Substitutions in a minibinder against a Hymenobacter DUF1877 family protein

The target, a DUF1877 family protein from Hymenobacter: MGMRMTLRKVSKVELRELLINPDGIFDFIDNDVTQGQELDLDKAWHGLHFMLTGTAWEGAEPLAYLLAGGHTIGNDEEHDVGYGPARGLTDIEVKQFANALDTITQAEFQARYNSARMDALEIYPIGWSQEANPQEMVEWMTSSFIQMTKFVGGAAGESAALLIYL

The starting binder, 77 residues long: MRRRLSARSRRRLYRALREALGVLAEFIERHGDPEAERAYEFYARIFRRFLRNPDGFTPRQARRIRFYVDSVRERYA

This is the structural model for those sequences.
């Protein structure tokens, strides 16, 4: 189990329709998904966000887009799909996010790992300082960053929008 | 526009806090962990405030609290 984040490629039309009629989000998320249209970031999303932005929940766009910004689908009370409403990034926002991710090398990304700060900011799943093998945690974050960058870059390349939900 | 918590949101937050405190209490009894004790005291204060005045919490605050208490339950289960 756990608190897992999903990124899903959607068309511009699909995103627009969800923004206009957000009650549709529940059936949309539950539909069958063609291979390659989703990325399961599993529990990595909060560590990724911290290493991209230096914060737990804030940050400057476009690097903050994983967890903040974009377009909320509905509201907290009526459209909560787990830990809040889904968010959409337009195709333009996806390209901005992809371009920003491309400016960060693996070495620069890895240098942002800081288990003490991550625990001080309560970055999910917490316990970063208590891991016996910090190299495995850095490798997990790096692998997740590579997967996310490829997925977001792919979406940008096909002018797709994204749904992000937790 | 600020919204009060719905009945559903209140039930979800109540359950999440109660369950996390239960898991923490059991873990503390078995292990005596100081971090778990601090977490327990922190979330017990939030639970008491919630029971006194659920409408003192916005939907966003309730969602964020539910997130962290579920994280605590996962960690200490």
């Amino acid at each position: 189990m756990g608190m897992r984040m999903t990124l899903r490629k959607v068309s511009k039309v699909e995103l627009r329709e969800l923004l206009i009629n957000p009650d549709g989000i529940f059936d949309f998320i539950d539909n069958d998904v063609t291979q390659g249209q989703e990325l399961d970031l599993d529990k990595a999303w909060h560590g990724l966000h911290f290493m991209l932005t230096g914060t737990a929940w804030e940050g400057a766009e476009p690097l903050a887009y994983l967890l903040a910004g974009g377009h909320t689908i509905g509201n907290d009370e009526e459209h909560d799909v787990g830990y809040g409403p889904a968010r959409g990034l337009t195709d333009i926002e996806v390209k901005q996010f992809a371009n920003a991710l491309d400016t960060i090398t693996q070495a620069e990304f890895q240098a942002r790992y800081n288990s003490a700060r991550m625990d001080a900011l309560e970055i999910y799943p917490i316990g970063w300082s208590q891991e016996a093998n910090p190299q495995e945690m850095v490798e997990w974050m790096t692998s997740s960053f590579i997967q996310m960058t490829k997925f977001v870059g792919g979406a940008a390349g096909e002018s797709a929008a994204l749904l992000i939900y937790l | 526009m600020r919204r009060r918590l719905s009945a559903r949101s209140r039930r979800r937050l109540y359950r999440a806090l109660r369950e996390a405190l239960g898991v923490l209490a059991e873990f503390i009894e078995r292990h005596g962990d100081p971090e778990a004790e601090r977490a327990y005291e922190f979330y017990a204060r939030i639970f008491r405030r919630f029971l006194r005045n659920p409408d003192g919490f916005t939907p966003r605050q309730a969602r964020r609290i539910r997130f962290y208490v579920d994280s605590v339950r996962e960690r200490y289960a």

The site is mostly loops. Binder helix 3 lies across the target's M3, W45, W57, Y83 and Y124, while arginines from helices 1 and 3 meet an acidic loop carrying D76, E77 and D80. All structures and effects on binding here are computed, and none is measured.

Q: In round 1, is P59K predicted to help or hurt?

A: It hurts. Binder P59, in helix 3, rests against target E77, and with lysine there the complex cannot be modelled reliably. Lysine might seem suited to an acidic loop, but proline's compact, rigid ring may matter more. The starting design remains the current lead.

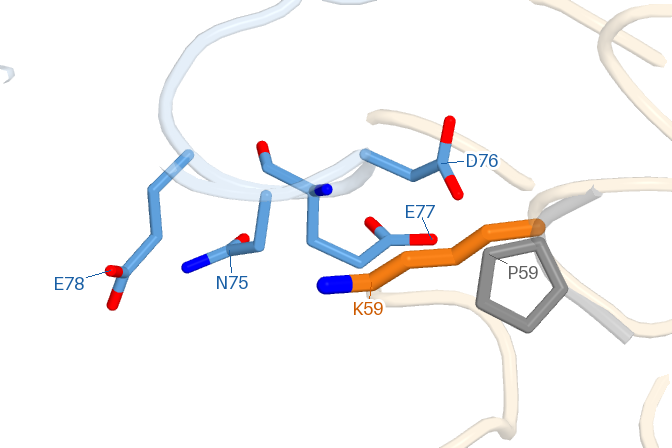
P59K overlaid on the earlier pose near target D76 and E77, with the old side chain gray, the new one orange and target residues blue. Dashes in these pictures mark polar contacts in a single prediction; the text follows the consensus of the predictions, so the two can differ.

Q: Should the R73I variant bind better or worse than the current lead?

A: Neither, it is predicted to be about the same. Neither arginine nor isoleucine at this helix 3 position makes lasting contact with the target, which probably explains the indifference. R73 stays.

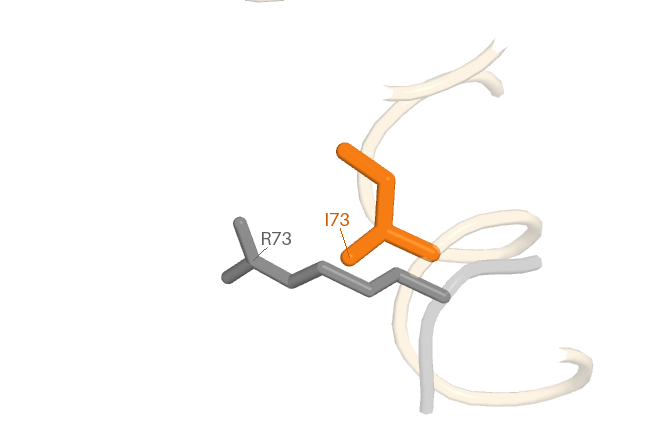
R73I, with no target residue near enough to be drawn.

Q: Is complex formation predicted to be favoured or disfavoured by E74L?

A: Disfavoured. Binder E74, in helix 3, forms a salt bridge with target K43 and both hydrogen-bonds to and leans on target Y124. Leucine can supply neither polar interaction, a likely reason that no dependable pose emerges.

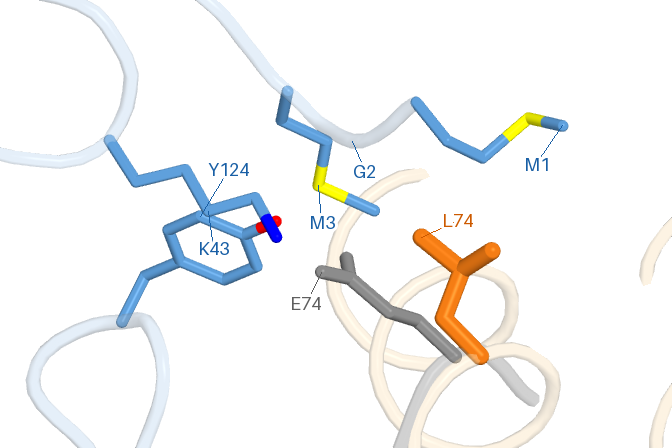
E74L beside target M3, K43 and Y124.

Q: Does the R63T+R66H variant gain or lose predicted affinity?

A: It loses affinity. These helix 3 arginines pair with target D76 and D80 respectively and both lie against target Y83; R66 also hydrogen-bonds to the target's G82 backbone. The variant's placement is uncertain. Shorter, largely uncharged side chains probably cannot hold the acidic loop, though the blame cannot be divided.

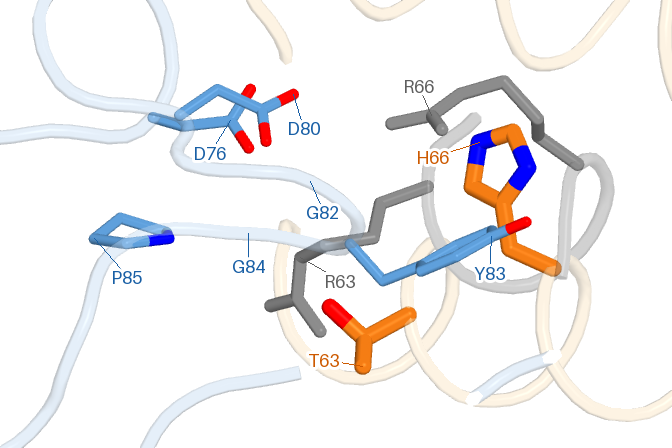
R63T+R66H near target D76, D80, G82 and Y83.

Q: Does R63P+F67W help or hurt in the model?

A: It hurts, leaving no trustworthy pose. Binder F67, in helix 3, sits in a hydrophobic pocket of target M3, W45, W57, Y83 and Y124. Tryptophan may crowd it, while proline removes the charge facing target D76 and may distort the helix. Either could be responsible.

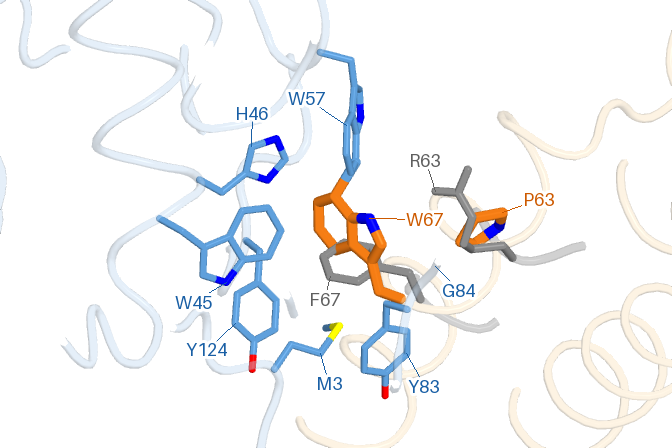
R63P+F67W with target M3, W45, W57, Y83 and Y124.

Q: Is S6A+F67R expected to bind better or worse than the current lead?

A: Worse; predicted binding drops and the pose becomes uncertain. Alanine lacks the hydroxyl with which binder S6, in a loop, bonds to target E77. Arginine brings charge to the hydrophobic pocket, plausibly the greater cost, but this round does not separate them.

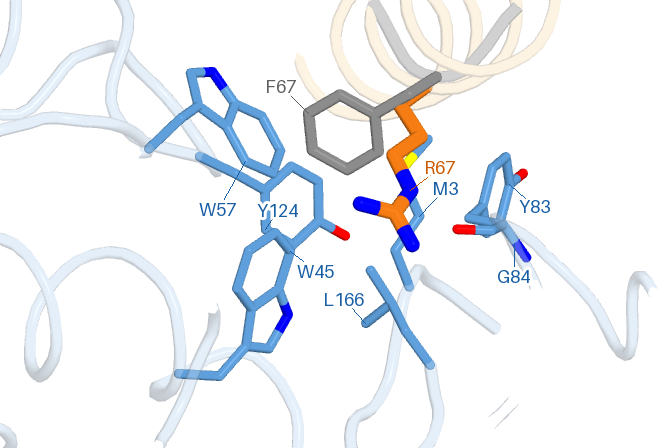
F67R overlaid on the earlier pose, among target M3, W45, W57 and Y83.

Q: Do the calculations favour or disfavour the complex with S9N+E74K?

A: They disfavour it and settle on no reliable arrangement. Binder S9, in helix 1, hydrogen-bonds to target E77, which asparagine may not reproduce. Lysine at 74 would face target K43 with a like charge. Together with E74L, this suggests that the acid matters, although S9N may contribute.

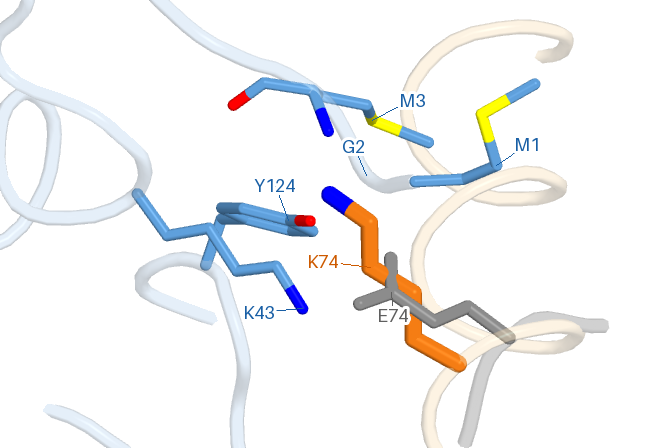
E74K overlaid on the earlier pose, near target K43 and Y124.

Q: Tell me whether F67I gains or loses modelled affinity.

A: It gains affinity. Isoleucine keeps contact with target M3, W57 and Y83 but gives up W45 and Y124. Elsewhere, binder R64 gains a salt bridge with target E58 and binder R75 meets target I126, while binder P59 leaves target E77. A smaller hydrophobic side chain may let the helix settle more comfortably. This variant becomes the current lead.

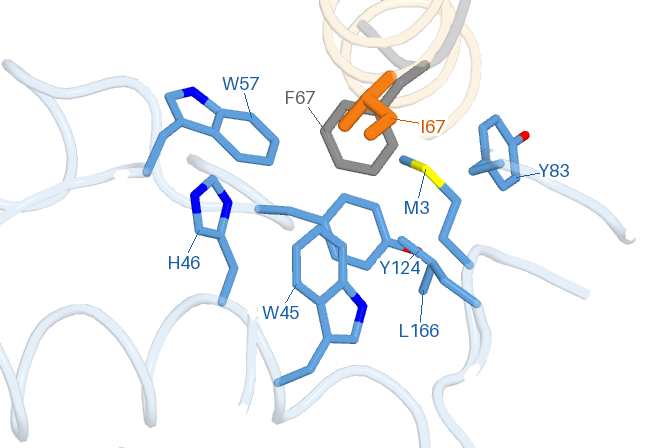
F67I among target M3, W45, W57, Y83 and Y124.

Q: In round 9, is Y43N+V72I predicted to help or hurt?

A: It helps, and both substitutions carry forward. Binder Y43, in helix 2, only grazes target E122, and asparagine makes no lasting contact. Position 72, in helix 3, just brushes target I126 before and after.

The differences lie elsewhere: binder E35, F42 and I67 now rest against target Q130, E122 and W45 respectively, while binder Y68 loses its hydrogen bond and packing with target W57. The effect looks indirect, and neither substitution can take the credit alone.

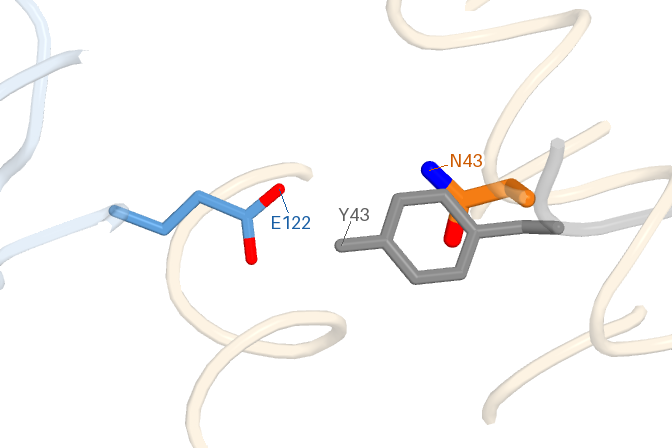
Y43N near target E122.

Q: Would I67F bind better or worse than the current lead?

A: Far worse; predicted binding drops sharply and no convincing pose remains. Binder I67 nestles among target M3, W45, W57 and Y83. The starting design accommodated phenylalanine, so the substitutions at 43 and 72 may have left the ring less room. I67 stays.

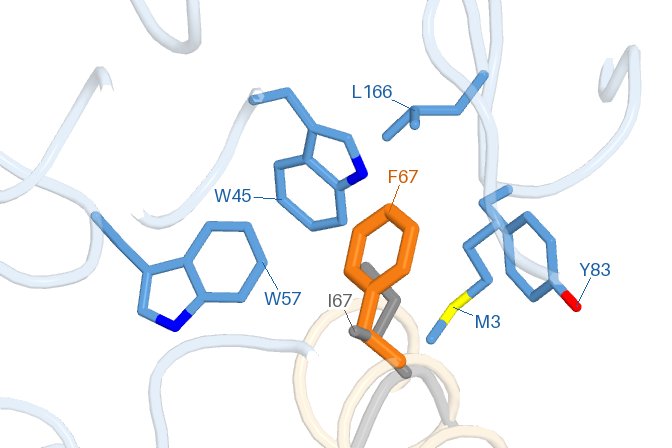
I67F among target M3, W45, W57 and Y83.

Q: Is modelled complex formation favoured or disfavoured by D70S?

A: Strongly disfavoured. Binder D70, in helix 3, lies against target Y83 and hydrogen-bonds to it. The serine variant cannot be placed with confidence. Serine is shorter and uncharged, so it probably makes a poor partner for the tyrosine hydroxyl.

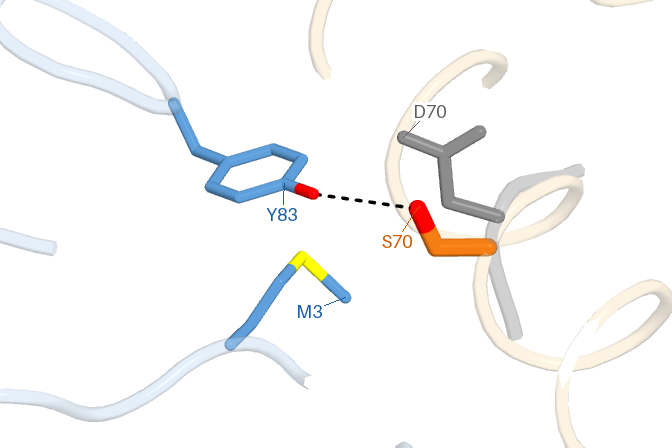
D70S beside target M3 and Y83.

Q: Does R66K+S71N gain or lose affinity in the prediction?

A: It loses a great deal, and its pose is unresolved. Lysine keeps the charge but lacks the branched guanidinium of R66, which engages target D80, G82 and Y83. Binder S71, in helix 3, fits against target Y124 and I126, where asparagine may be too large and polar. Their separate effects are unknown.

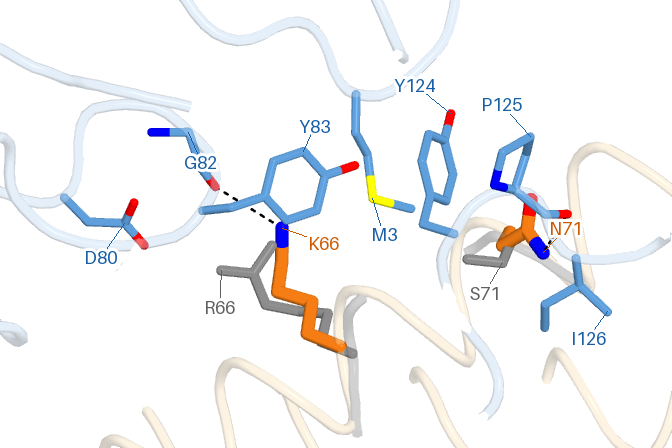
R66K+S71N with target D80, G82, Y83, Y124 and I126.

Q: Is N43G+S71A expected to help or hurt?

A: It helps, and becomes the current lead. Binder position 43 still has no lasting target contact, and alanine sits against target Y124 and I126 as serine did. Binder D70 gains contact with target M3, while hydrogen bonds disappear from binder S6 and S9 to target E77 and from binder E35 to target Q130. Alanine favours helices and suits nonpolar neighbours, a plausible explanation, but glycine's share is not isolated.

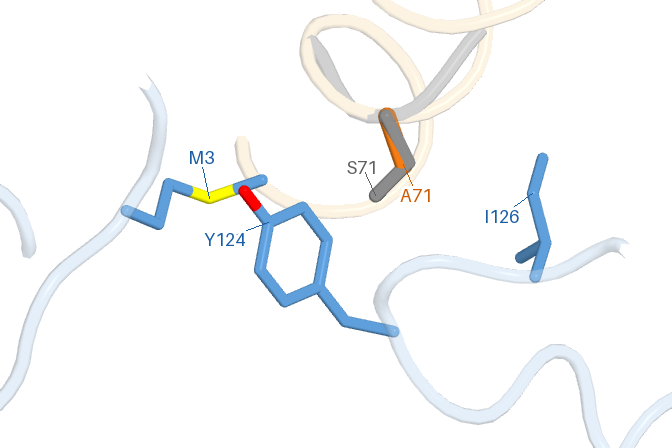
S71A beside target M3, Y124 and I126.

Q: Should A39L+R60E bind better or worse than the current lead?

A: Neither, predicted binding is about the same. Binder A39, in helix 2, grazes target E122, and leucine also brushes I126. In helix 3, R60 has no steady partner and glutamate only skims target W57.

Binder S9 regains its bond to target E77. However, binder E35 loses a hydrogen bond to target S129, binder R63 its salt bridge with target D76, and binder R66 its contact with target Y83. These shifts may offset one another, and the pair is not kept.

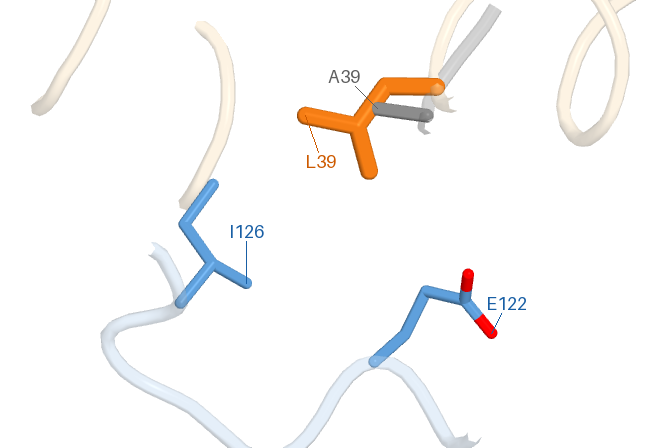
A39L near target E122 and I126.

Q: Is the complex predicted to be favoured or disfavoured by R63W+I67A?

A: Strongly disfavoured, with no credible pose. Tryptophan cannot replace the salt bridge from binder R63 to target D76, and alanine probably leaves the pocket around binder position 67 underfilled. Either or both could account for the drop.

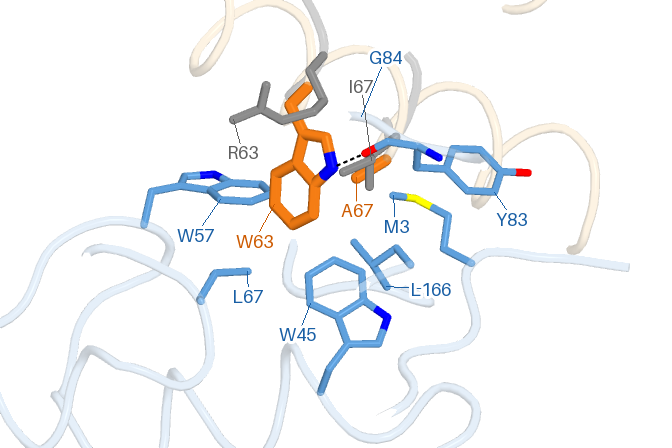
R63W+I67A with target M3, W45, W57, Y83 and G84.

The best design overall comes from round 13 and differs from the start by Y43G+F67I+S71A+V72I. Its predicted binding is far better, and its interface is modelled with confidence.

Its sequence: MRRRLSARSRRRLYRALREALGVLAEFIERHGDPEAERAYEFGARIFRRFLRNPDGFTPRQARRIRIYVDAIRERYA

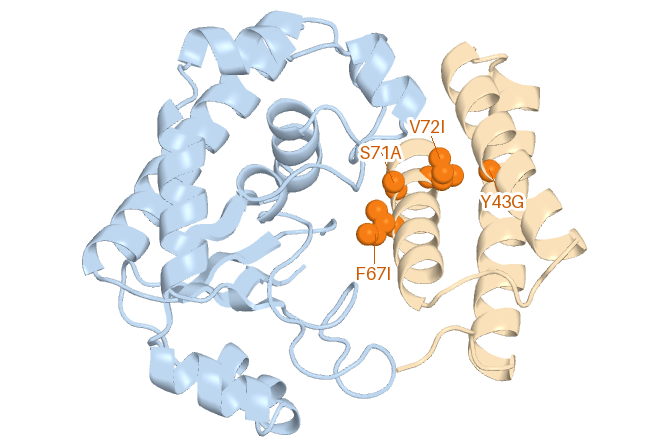
The final complex, with the target pale blue, the binder pale orange and side chains that differ from the start as orange spheres.

Q: What does this target want from a binder?

A: The predictions favour a helix 3 with a modest hydrophobic centre and polar flanks. Binder position 67 suits isoleucine, set among target M3, W45, W57 and Y83. Phenylalanine does worse, as do variants carrying tryptophan, arginine or alanine there, though each of those three comes with a second substitution. Position 71 appears to prefer a small side chain, such as alanine, against target Y124 and I126.

Around that centre, the models favour keeping binder D70 for target Y83, binder E74 for target K43 and Y124, and binder P59 beside the acidic loop. Binder R63 and R66 pair with target D76 and D80, although both are only ever changed in double substitutions. In the final model, binder R64 also pairs with target E58, binder R38 with target E122, and binder D33, E35 and R75 reach target Q130.

The predictions argue against crowding, emptying or charging the pocket, against removing the acids at 70 and 74, and against trading away the arginines at 63 and 66. The substitutions tried at 39, 60 and 73 make little difference, while those at 43 and 72 suggest that residues with hardly any target contact can still influence how the binder sits.